Binder Mutations Against an SRPBCC Domain-Containing Protein

The target is an SRPBCC domain-containing protein from Actinomycetota: MSHELRFERVFDAAPEEVFDALTHPDGLEEMYGLDEPGWIVQSGGEVRVGGLWRVAFGPSREELYRFVHKFGVIDRPRRIAYASKQTAPDGSSFETDVEITLEERDGKTLMTLVEKGFPSAGVRDLHEVGTPHAFDRVERFVRVRFSGERSGP

The starting design is a 63-residue minibinder: MRLSREDRRRIVRRILRALERLRREDGYPDEEVPSLLGFVLPELPYEVAREIRRVLRRRRRRR

Computed backbone of the complex, before any changes:
């Protein structure tokens, strides 16, 4: 039994800028870097077709979650797809498939994310609550990396 | 990023509803819920994560 999440967001940036943020190792890490004392985030690997990017994160060394993304599609500036294996501290895990598409809309970018394979509706619902805030962090990264006259007041 | 008190409460409420679904519909026992919630903790503001942990501790106390 498989459950899926669909999320849309308009970024005030060009598709190339959003794409580059979503394929930059530091841009990916922004999703996992909770801004609190003691929070652990460590990431590394390769963001390329066939590559693995991984992150370990959590409130302490005894409570680390580990995600591994295996990229299948990196088609600038329109499409990114990867498998995401998500492992809890006790070793239990599940895997989802993520597809992100970017379309130009009136000088901005419409991002559509579809994530499939959640083990239950409740797990899918939890991810749905967090997703907007993860992309708030990505949007900040886009503004910093591509800031200047285009960013405006 | 600034998170208003109202927005924080809204996010907490949504998470609590998702946790109820895990218990009521998906059949996860209470001891497994923290592991499932942890997958999304890094995406949440710090104050939200702390409040959710406090709620979960109270529910364990009732047992």
């Amino acid at each position: 039994m498989s459950h899926e999440l669909r999320f849309e967001r308009v970024f005030d940036a060009a598709p190339e800028e959003v794409f580059d943020a979503l394929t930059h190792p530091d841009g990916l890490e922004e999703m996992y870097g909770l801004d609190e004392p003691g929070w652990i985030v460590q990431s590394g690997g390769e963001v390329r077709v066939g590559g693995l990017w991984r992150v370990a994160f959590g409130p302490s060394r005894e409570e680390l979650y580990r995600f591994v993304h295996k990229f299948g599609v990196i088609d600038r500036p329109r499409r990114i797809a990867y498998a995401s294996k998500q492992t809890a501290p006790d070793g239990s895990s599940f895997e989802t498939d993520v597809e992100i598409t970017l379309e130009e809309r009136d000088g901005k970018t419409l991002m559509t994310l579809v994530e499939k394979g959640f083990p239950s509706a409740g797990v899918r619902d939890l991810h749905e609550v967090g997703t907007p805030h993860a992309f708030d962090r990505v949007e900040r990264f886009v503004r910093v990396r591509f800031s200047g006259e285009r960013s405006g007041p | 990023m600034r998170l208003s008190r109202e927005d924080r409460r809204r996010i907490v409420r949504r998470i609590l509803r998702a946790l109820e679904r895990l218990r009521r519909e998906d059949g996860y026992p209470d001891e497994e819920v923290p592991s499932l919630l942890g997958f999304v903790l890094p995406e949440l503001p710090y104050e939200v994560a702390r409040e959710i942990r406090r709620v979960l501790r109270r529910r364990r106390r009732r047992r």

All structures and binding effects here are computed predictions that would need confirming by experiment.

Suppose the binder gets isoleucine in place of Arg21 and alanine in place of Gly38. Arg21, in the first helix, lies against the target's Ala121 and Gly122, near Arg124, and forms a salt bridge with Asp125. Gly38, in the second helix, grazes the target's Phe57 and Tyr65. What happens to binding? Predicted binding drops sharply, and the binder cannot be placed reliably. Isoleucine cannot form the salt bridge and alanine may crowd the target, so either could be responsible.

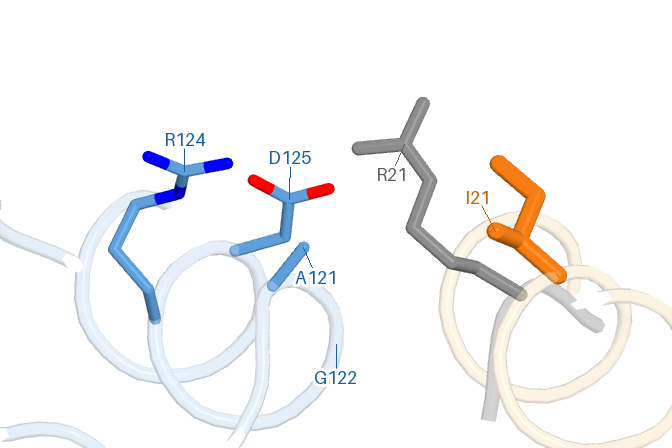
Isoleucine in place of Arg21, with the old side chain gray, the new one orange, and the target's Ala121, Gly122, Arg124 and Asp125 blue. These views use one predicted model apiece and draw its polar contacts as dashes; the text counts only contacts that most of the models share.

Met1 brushes the target's Arg140, and the loop residue Tyr28 brushes its Pro119, Ser120 and Val123. Does leucine in place of Met1, with histidine in place of Tyr28, reduce affinity? Yes, predicted affinity falls steeply, and no dependable binding position emerges. Such light contacts do not explain the loss.

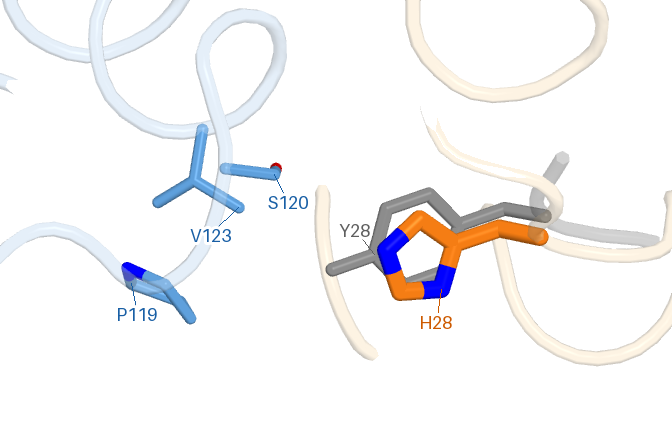
Histidine in place of Tyr28, with the target's Pro119, Ser120 and Val123.

Ser35, in the second helix, hydrogen-bonds through its backbone to the target's Tyr65. True or false: threonine in place of Ser35 strengthens binding. False; modelled binding is essentially unchanged, and the starting design stays. The bond survives, as suits one that needs no particular side chain, and the binder's Leu41 now meets the target's Trp39.

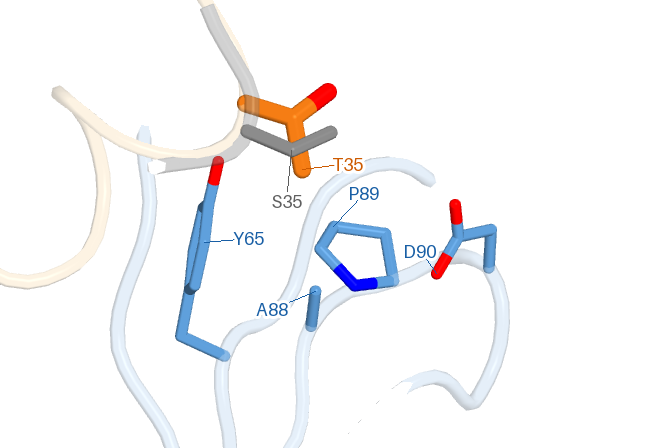
Threonine in place of Ser35, with the target's Tyr65, Ala88, Pro89 and Asp90.

The next candidate has lysine in place of Tyr28, which skims the target's Pro119, Ser120 and Val123, and leucine in place of Tyr46, which rests on the target's Glu36 from the third helix. How does binding respond? It is predicted to decrease, and the binder's placement becomes uncertain. Both candidates lacking Tyr28 have lost ground, so its ring may help shape the loop, though neither isolates it.

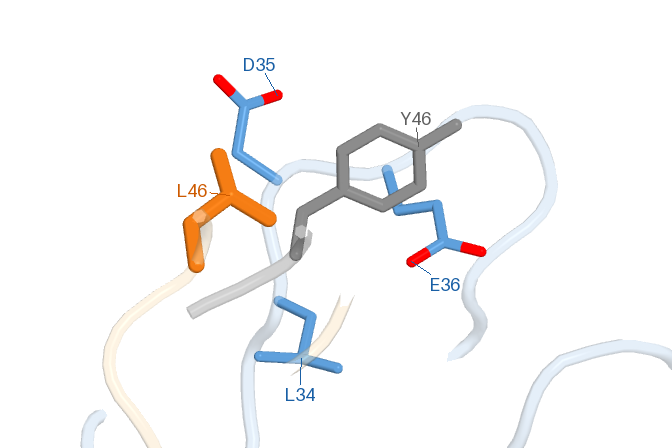
Leucine in place of Tyr46, with the target's Leu34, Asp35 and Glu36.

Ile15, in the first helix, presses on the target's Val129, while Leu37, in the second, just reaches its Leu126. Does phenylalanine in place of both lower affinity? Yes, computed affinity is much lower, with no convincing arrangement of the complex. The rings may be too bulky for the space between these helices and the target.

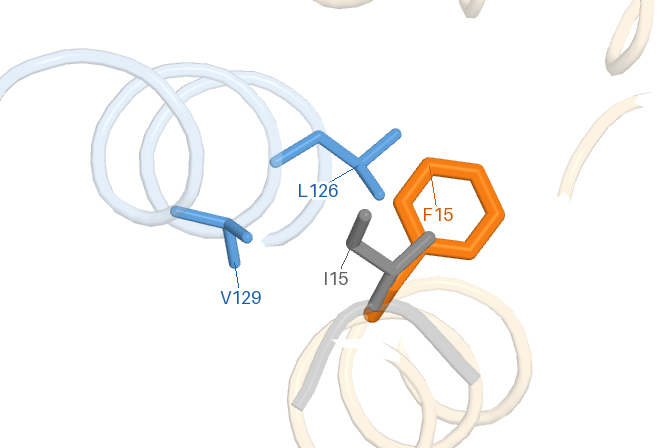
Phenylalanine in place of Ile15, with the target's Leu126 and Val129.

Glu43, in the second helix, sits against the target's Gly130 and Ala134, and Tyr46 against its Glu36. True or false: phenylalanine in place of Glu43, with proline in place of Tyr46, strengthens binding. True, predicted binding improves, and this becomes the best design so far. Phe43 keeps the old contacts and adds the target's Met31 and Tyr32. Pro46 only grazes the target's Leu34 and Glu36, while the binder's Arg50 gains a salt bridge to Glu36. A ring probably suits the largely nonpolar patch around position 43 better than a charge does, but the two mutations share the credit.

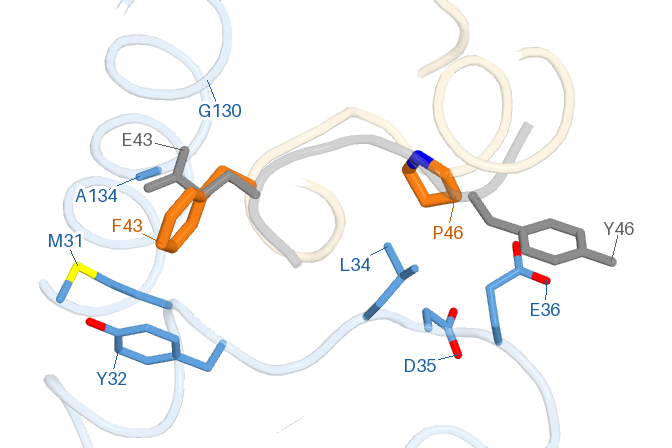
Phenylalanine in place of Glu43 and proline in place of Tyr46, with the target's Met31, Tyr32, Leu34, Glu36, Gly130 and Ala134.

Building on Phe43 and Pro46, take aspartate in place of Gly38 and alanine in place of Leu44. Gly38 lightly touches the target's Phe57 and Tyr65, and Leu44, in a loop, its Leu34, Val129, Gly130 and Arg137. Which way does binding move? Predicted binding falls a long way, leaving the complex poorly defined. Aspartate may push a charge against aromatic rings, and alanine may leave a gap.

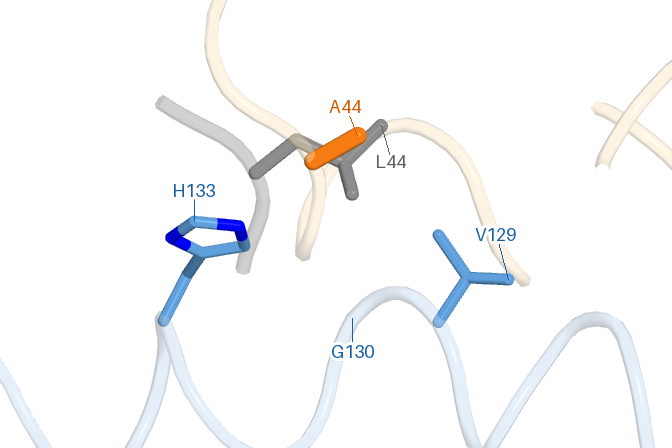
Alanine in place of Leu44, with the target's Val129, Gly130 and His133.

Does isoleucine in place of Gly38, alone beside the target's Phe57 and Tyr65, reduce affinity? Yes, modelled affinity plunges, and the binder finds no reliable fit. Here one mutation is enough. Glycine's contacts may be light simply because it has no side chain, at a spot with little room for one.

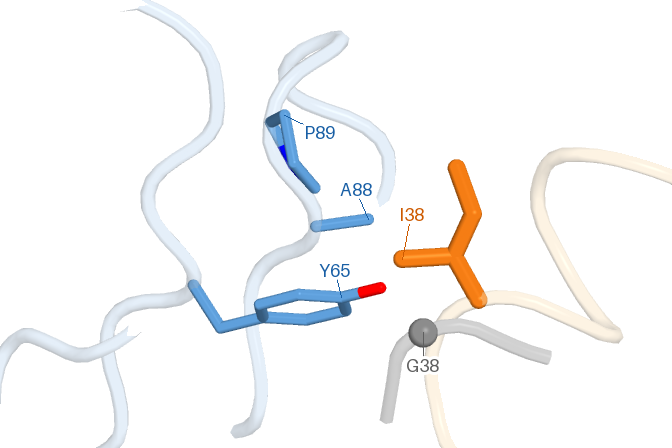
Isoleucine in place of Gly38, with the target's Tyr65, Ala88 and Pro89.

Phe39 nestles among the target's strand residues Tyr65, Phe67, Gln86, Thr87, Ala88 and Phe94, and Phe43 against its Met31, Tyr32, Gly130 and Ala134. True or false: tryptophan in place of Phe39, with histidine in place of Phe43, strengthens binding. False; predicted binding is far weaker, and no trustworthy complex forms. Tryptophan may overfill its pocket, and histidine may be too polar for its patch.

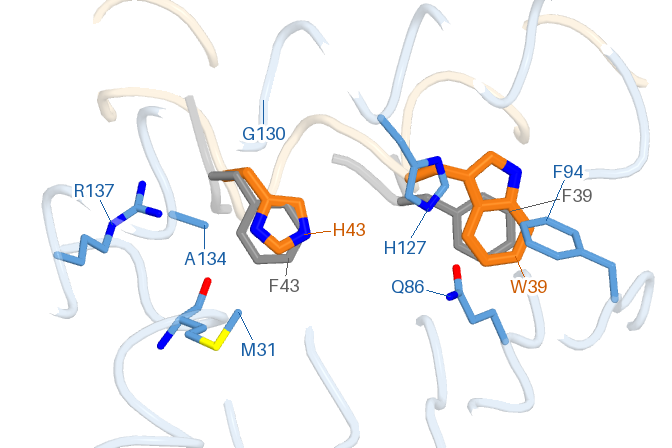
Tryptophan in place of Phe39 and histidine in place of Phe43, with the target's Met31, Gln86, Phe94, Gly130 and Ala134.

Consider valine in place of Leu19, which leans on the target's Leu126, and histidine in place of Gly38, next to its Phe57 and Tyr65. What becomes of binding? It is predicted to decrease greatly. Val19 makes no lasting contact, His38 merely brushes the target's Pro59 and Glu63, and the binder's Val40 loses the target's His127. Valine seems too short, and histidine may nudge the second helix out of position.

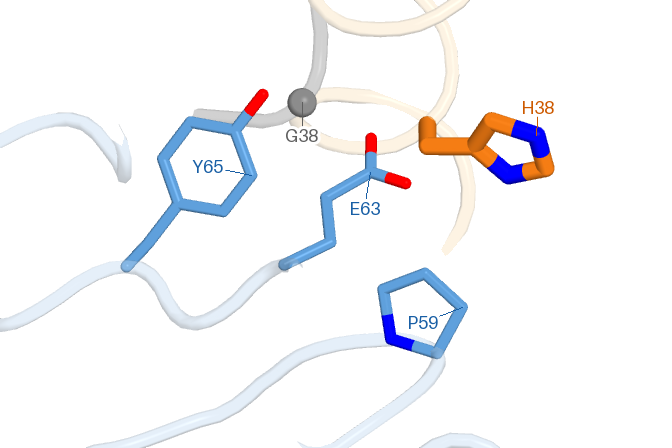
Histidine in place of Gly38, with the target's Pro59, Glu63 and Tyr65.

Ala18 lies against the target's Asp125 and Leu126. Pro42, in the second helix, tucks against the target's Tyr32, Trp39 and Phe57, and its backbone hydrogen-bonds to Arg137. Does threonine in place of Ala18, with leucine in place of Pro42, cost affinity? Yes, a great deal in the prediction, which cannot settle where the binder sits. Both mutations add bulk where the fit is probably already close.

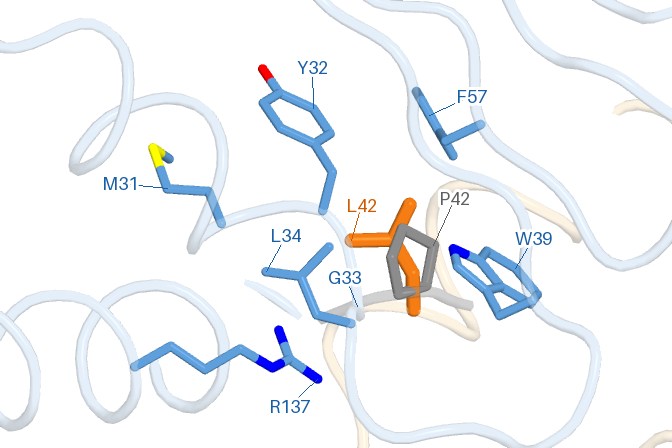
Leucine in place of Pro42, with the target's Tyr32, Trp39, Phe57 and Arg137.

Asp26, in the first helix, touches the target's Ser120 and hydrogen-bonds to it and to the backbone of Gly122. True or false: alanine in place of Asp26 strengthens binding. False; computed binding is much weaker, and the binder's position is in doubt. Aspartate probably caps the start of a target helix, where backbone amides need partners, and alanine's methyl group cannot accept those bonds.

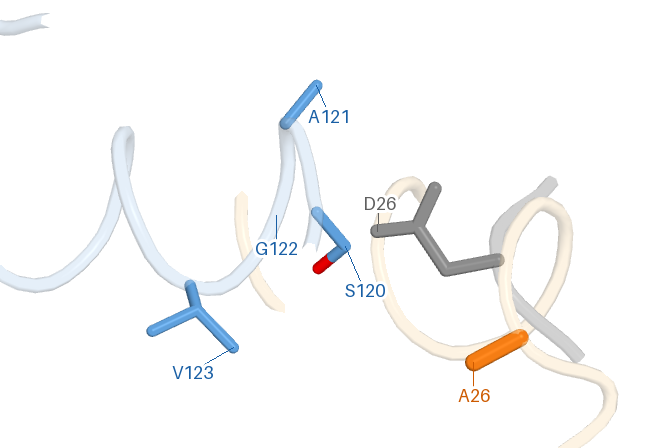
Alanine in place of Asp26, laid onto the earlier design's pose, with the target's Ser120, Ala121, Gly122 and Val123.

Now take serine in place of Leu37, which skims the target's Leu126, and glutamine in place of Pro42, beside its Tyr32, Trp39 and Phe57. What happens to binding? Predicted binding drops heavily, with no clear docking position. Glutamine may be too long for that aromatic cluster, and serine may loosen the binder's own core.

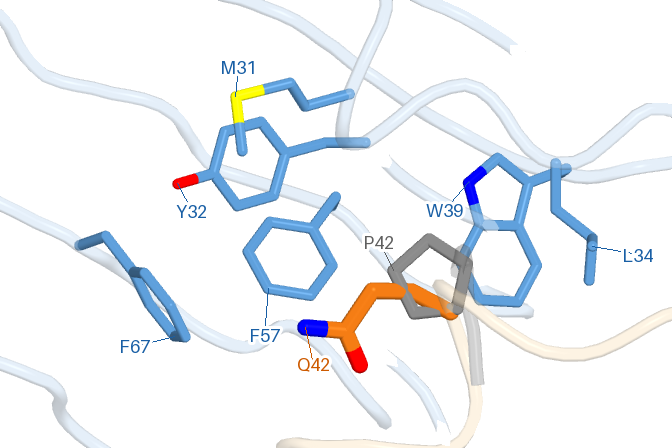
Glutamine in place of Pro42, with the target's Tyr32, Trp39 and Phe57.

Phe43 covers the target's Met31, Tyr32, Gly130 and Ala134, and the loop residue Pro45 rests on its His133. Does serine in place of Phe43, with tyrosine in place of Pro45, reduce affinity? Yes, predicted affinity is far lower, and the fit is unresolved. Serine likely leaves the nonpolar patch bare, while losing proline may relax the turn.

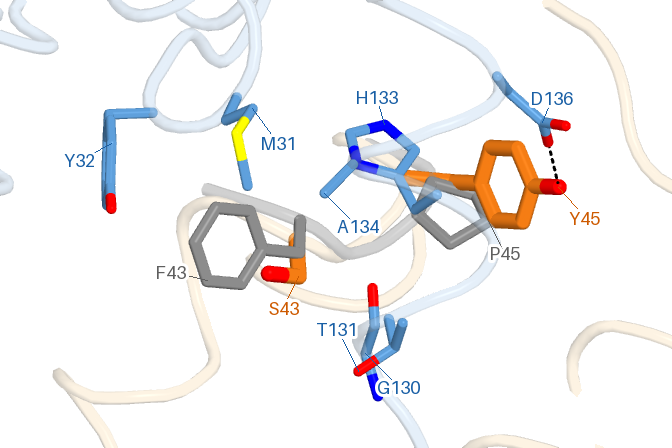
Serine in place of Phe43 and tyrosine in place of Pro45, with the target's Met31, Tyr32, Gly130, His133 and Ala134.

Leu22, in the first helix, contacts the target's Gly122, Val123 and Leu126, and Ser35 has its backbone bond to the target's Tyr65. True or false: glutamine in place of Leu22, with threonine in place of Ser35, strengthens binding. False; modelled binding weakens markedly. Thr35 keeps the bond and settles against Tyr65, and Leu41 meets the target's Trp39. Gln22, however, trades nonpolar packing for a hydrogen bond to the target's Ser120, which Asp26 lets go of, and Arg21 loses the target's Gly122. Since threonine was harmless earlier, glutamine is the likelier cause.

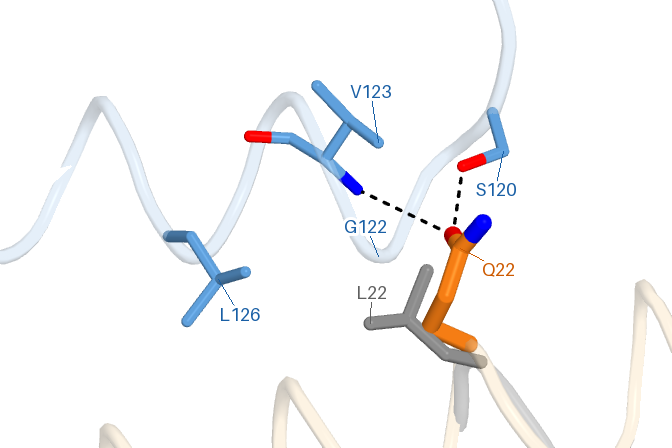
Glutamine in place of Leu22, with the target's Ser120, Gly122, Val123 and Leu126.

Suppose there is leucine in place of Pro42, against the target's Tyr32, Trp39 and Phe57, and tyrosine in place of Pro45, against its His133. How does binding fare? It is predicted to fall sharply, and the binder cannot be located with confidence. Each mutation has appeared in an earlier steep loss, but never alone, so crowding or a distorted turn could explain this one.

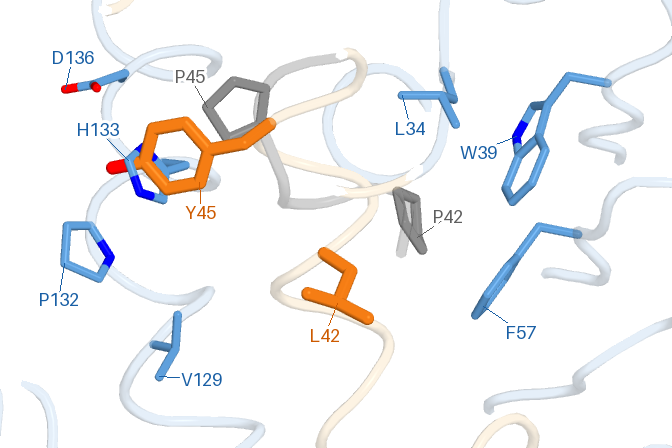
Leucine in place of Pro42 and tyrosine in place of Pro45, laid onto the earlier design's pose, with the target's Trp39, Phe57 and His133.

Leu36 only just reaches the target's Leu126, while Phe39 fills the pocket bounded by its Tyr65, Phe67, Gln86, Thr87, Ala88 and Phe94. Does tryptophan in place of Leu36, with valine in place of Phe39, lower affinity? Yes, computed affinity decreases. Trp36 reaches the target's Ser92, Phe94 and Val123, and Ser35 gains a hydrogen bond to its Asp90, but Val39 keeps only Tyr65 and Phe67. The new ring apparently does not make up for a partly emptied pocket.

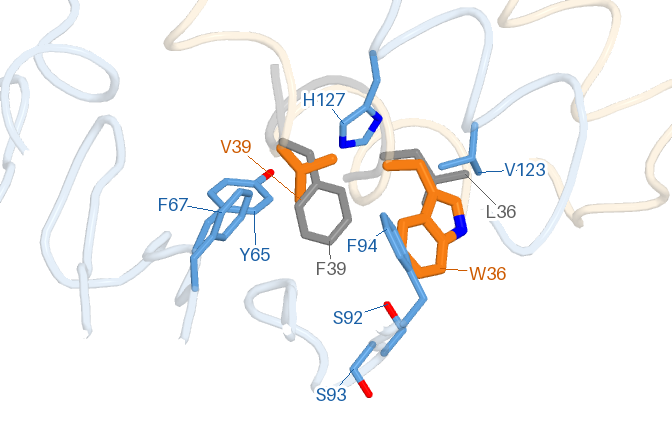
Tryptophan in place of Leu36 and valine in place of Phe39, with the target's Tyr65, Phe67, Ser92, Phe94 and Val123.

Ser35 still bonds through its backbone to the target's Tyr65. True or false: threonine in place of Ser35, now as the only addition to Phe43 and Pro46, strengthens binding. True, predicted binding improves, making this the best design so far. The same bond remains, so the contacts explain neither the gain nor why this mutation was neutral in the starting design.

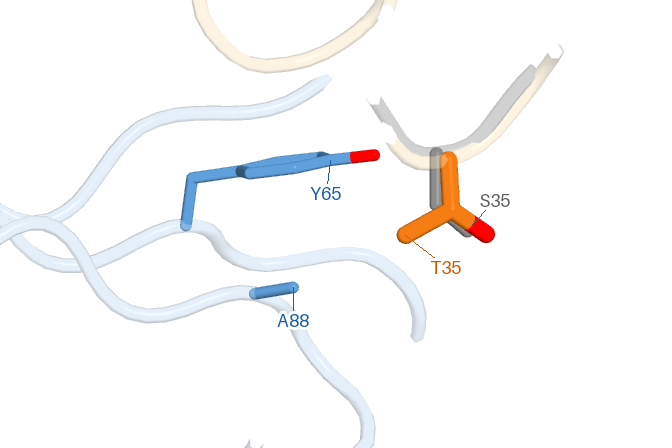
Threonine in place of Ser35, with the target's Tyr65 and Ala88.

With Thr35 carried forward, take alanine in place of both Pro42 and Pro46. Pro42 meets the target's Tyr32, Trp39 and Phe57 and bonds through its backbone to Arg137, and Pro46 now rests on the target's Leu34. What happens to binding? Predicted binding increases, and both mutations are kept. Ala42 preserves all of proline's contacts, while Ala46 grazes the target's Leu34, Asp35 and Glu36. The target's Leu126 gains contact with Ile15 and loses it with Leu22. Position 42 seems to need compactness rather than proline itself, and alanine suits helices, though neither mutation can be credited alone.

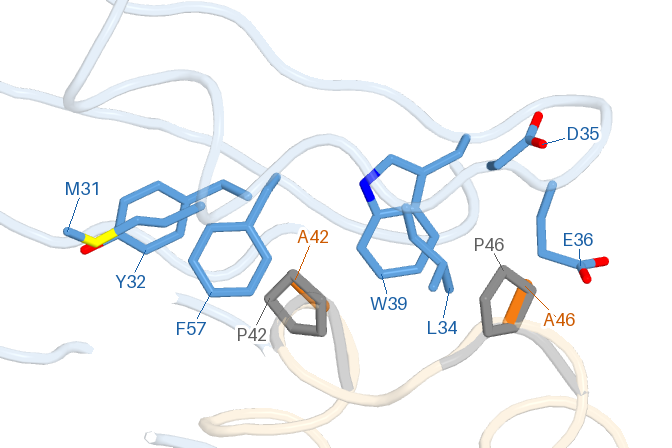
Alanine in place of Pro42 and Pro46, with the target's Tyr32, Leu34, Asp35, Glu36, Trp39 and Phe57.

That candidate is the best overall. With Thr35, Ala42, Phe43 and Ala46, it has a confidently modelled interface and is predicted to bind far better than the starting design: MRLSREDRRRIVRRILRALERLRREDGYPDEEVPTLLGFVLAFLPAEVAREIRRVLRRRRRRR

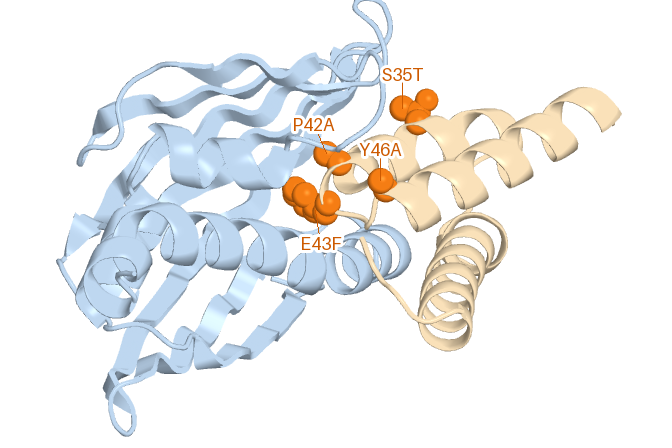
The whole final complex, with the target pale blue, the binder pale orange, and side chains that differ from the start as orange spheres.

For this target, the predictions favor a first helix that lays Ile11, Ile15, Ala18, Leu19 and Leu22 along the target's helical surface from Gly122 to His133. Polar contacts flank that nonpolar strip, with Asp26 bonding to the target's Ser120 and Gly122, and Arg21 pairing with its Asp125.

In the second helix, they favor phenylalanine at 39 for the pocket in the target's strands, and another at 43 against its Met31, Tyr32, Gly130 and Ala134. Around these rings they favor small residues: threonine at 35, glycine at 38, and alanine at 42 against the target's Tyr32, Trp39 and Phe57. Further on, Pro45 rests on the target's His133 and Arg50 pairs with its Glu36.

The clearest things to avoid are a bulky side chain at 38 and the loss of Asp26's hydrogen bonds, each predicted to be very costly on its own. Paired mutations also argue, less firmly, against long side chains at 42, polar ones at 22 or 43, and resizing Phe39.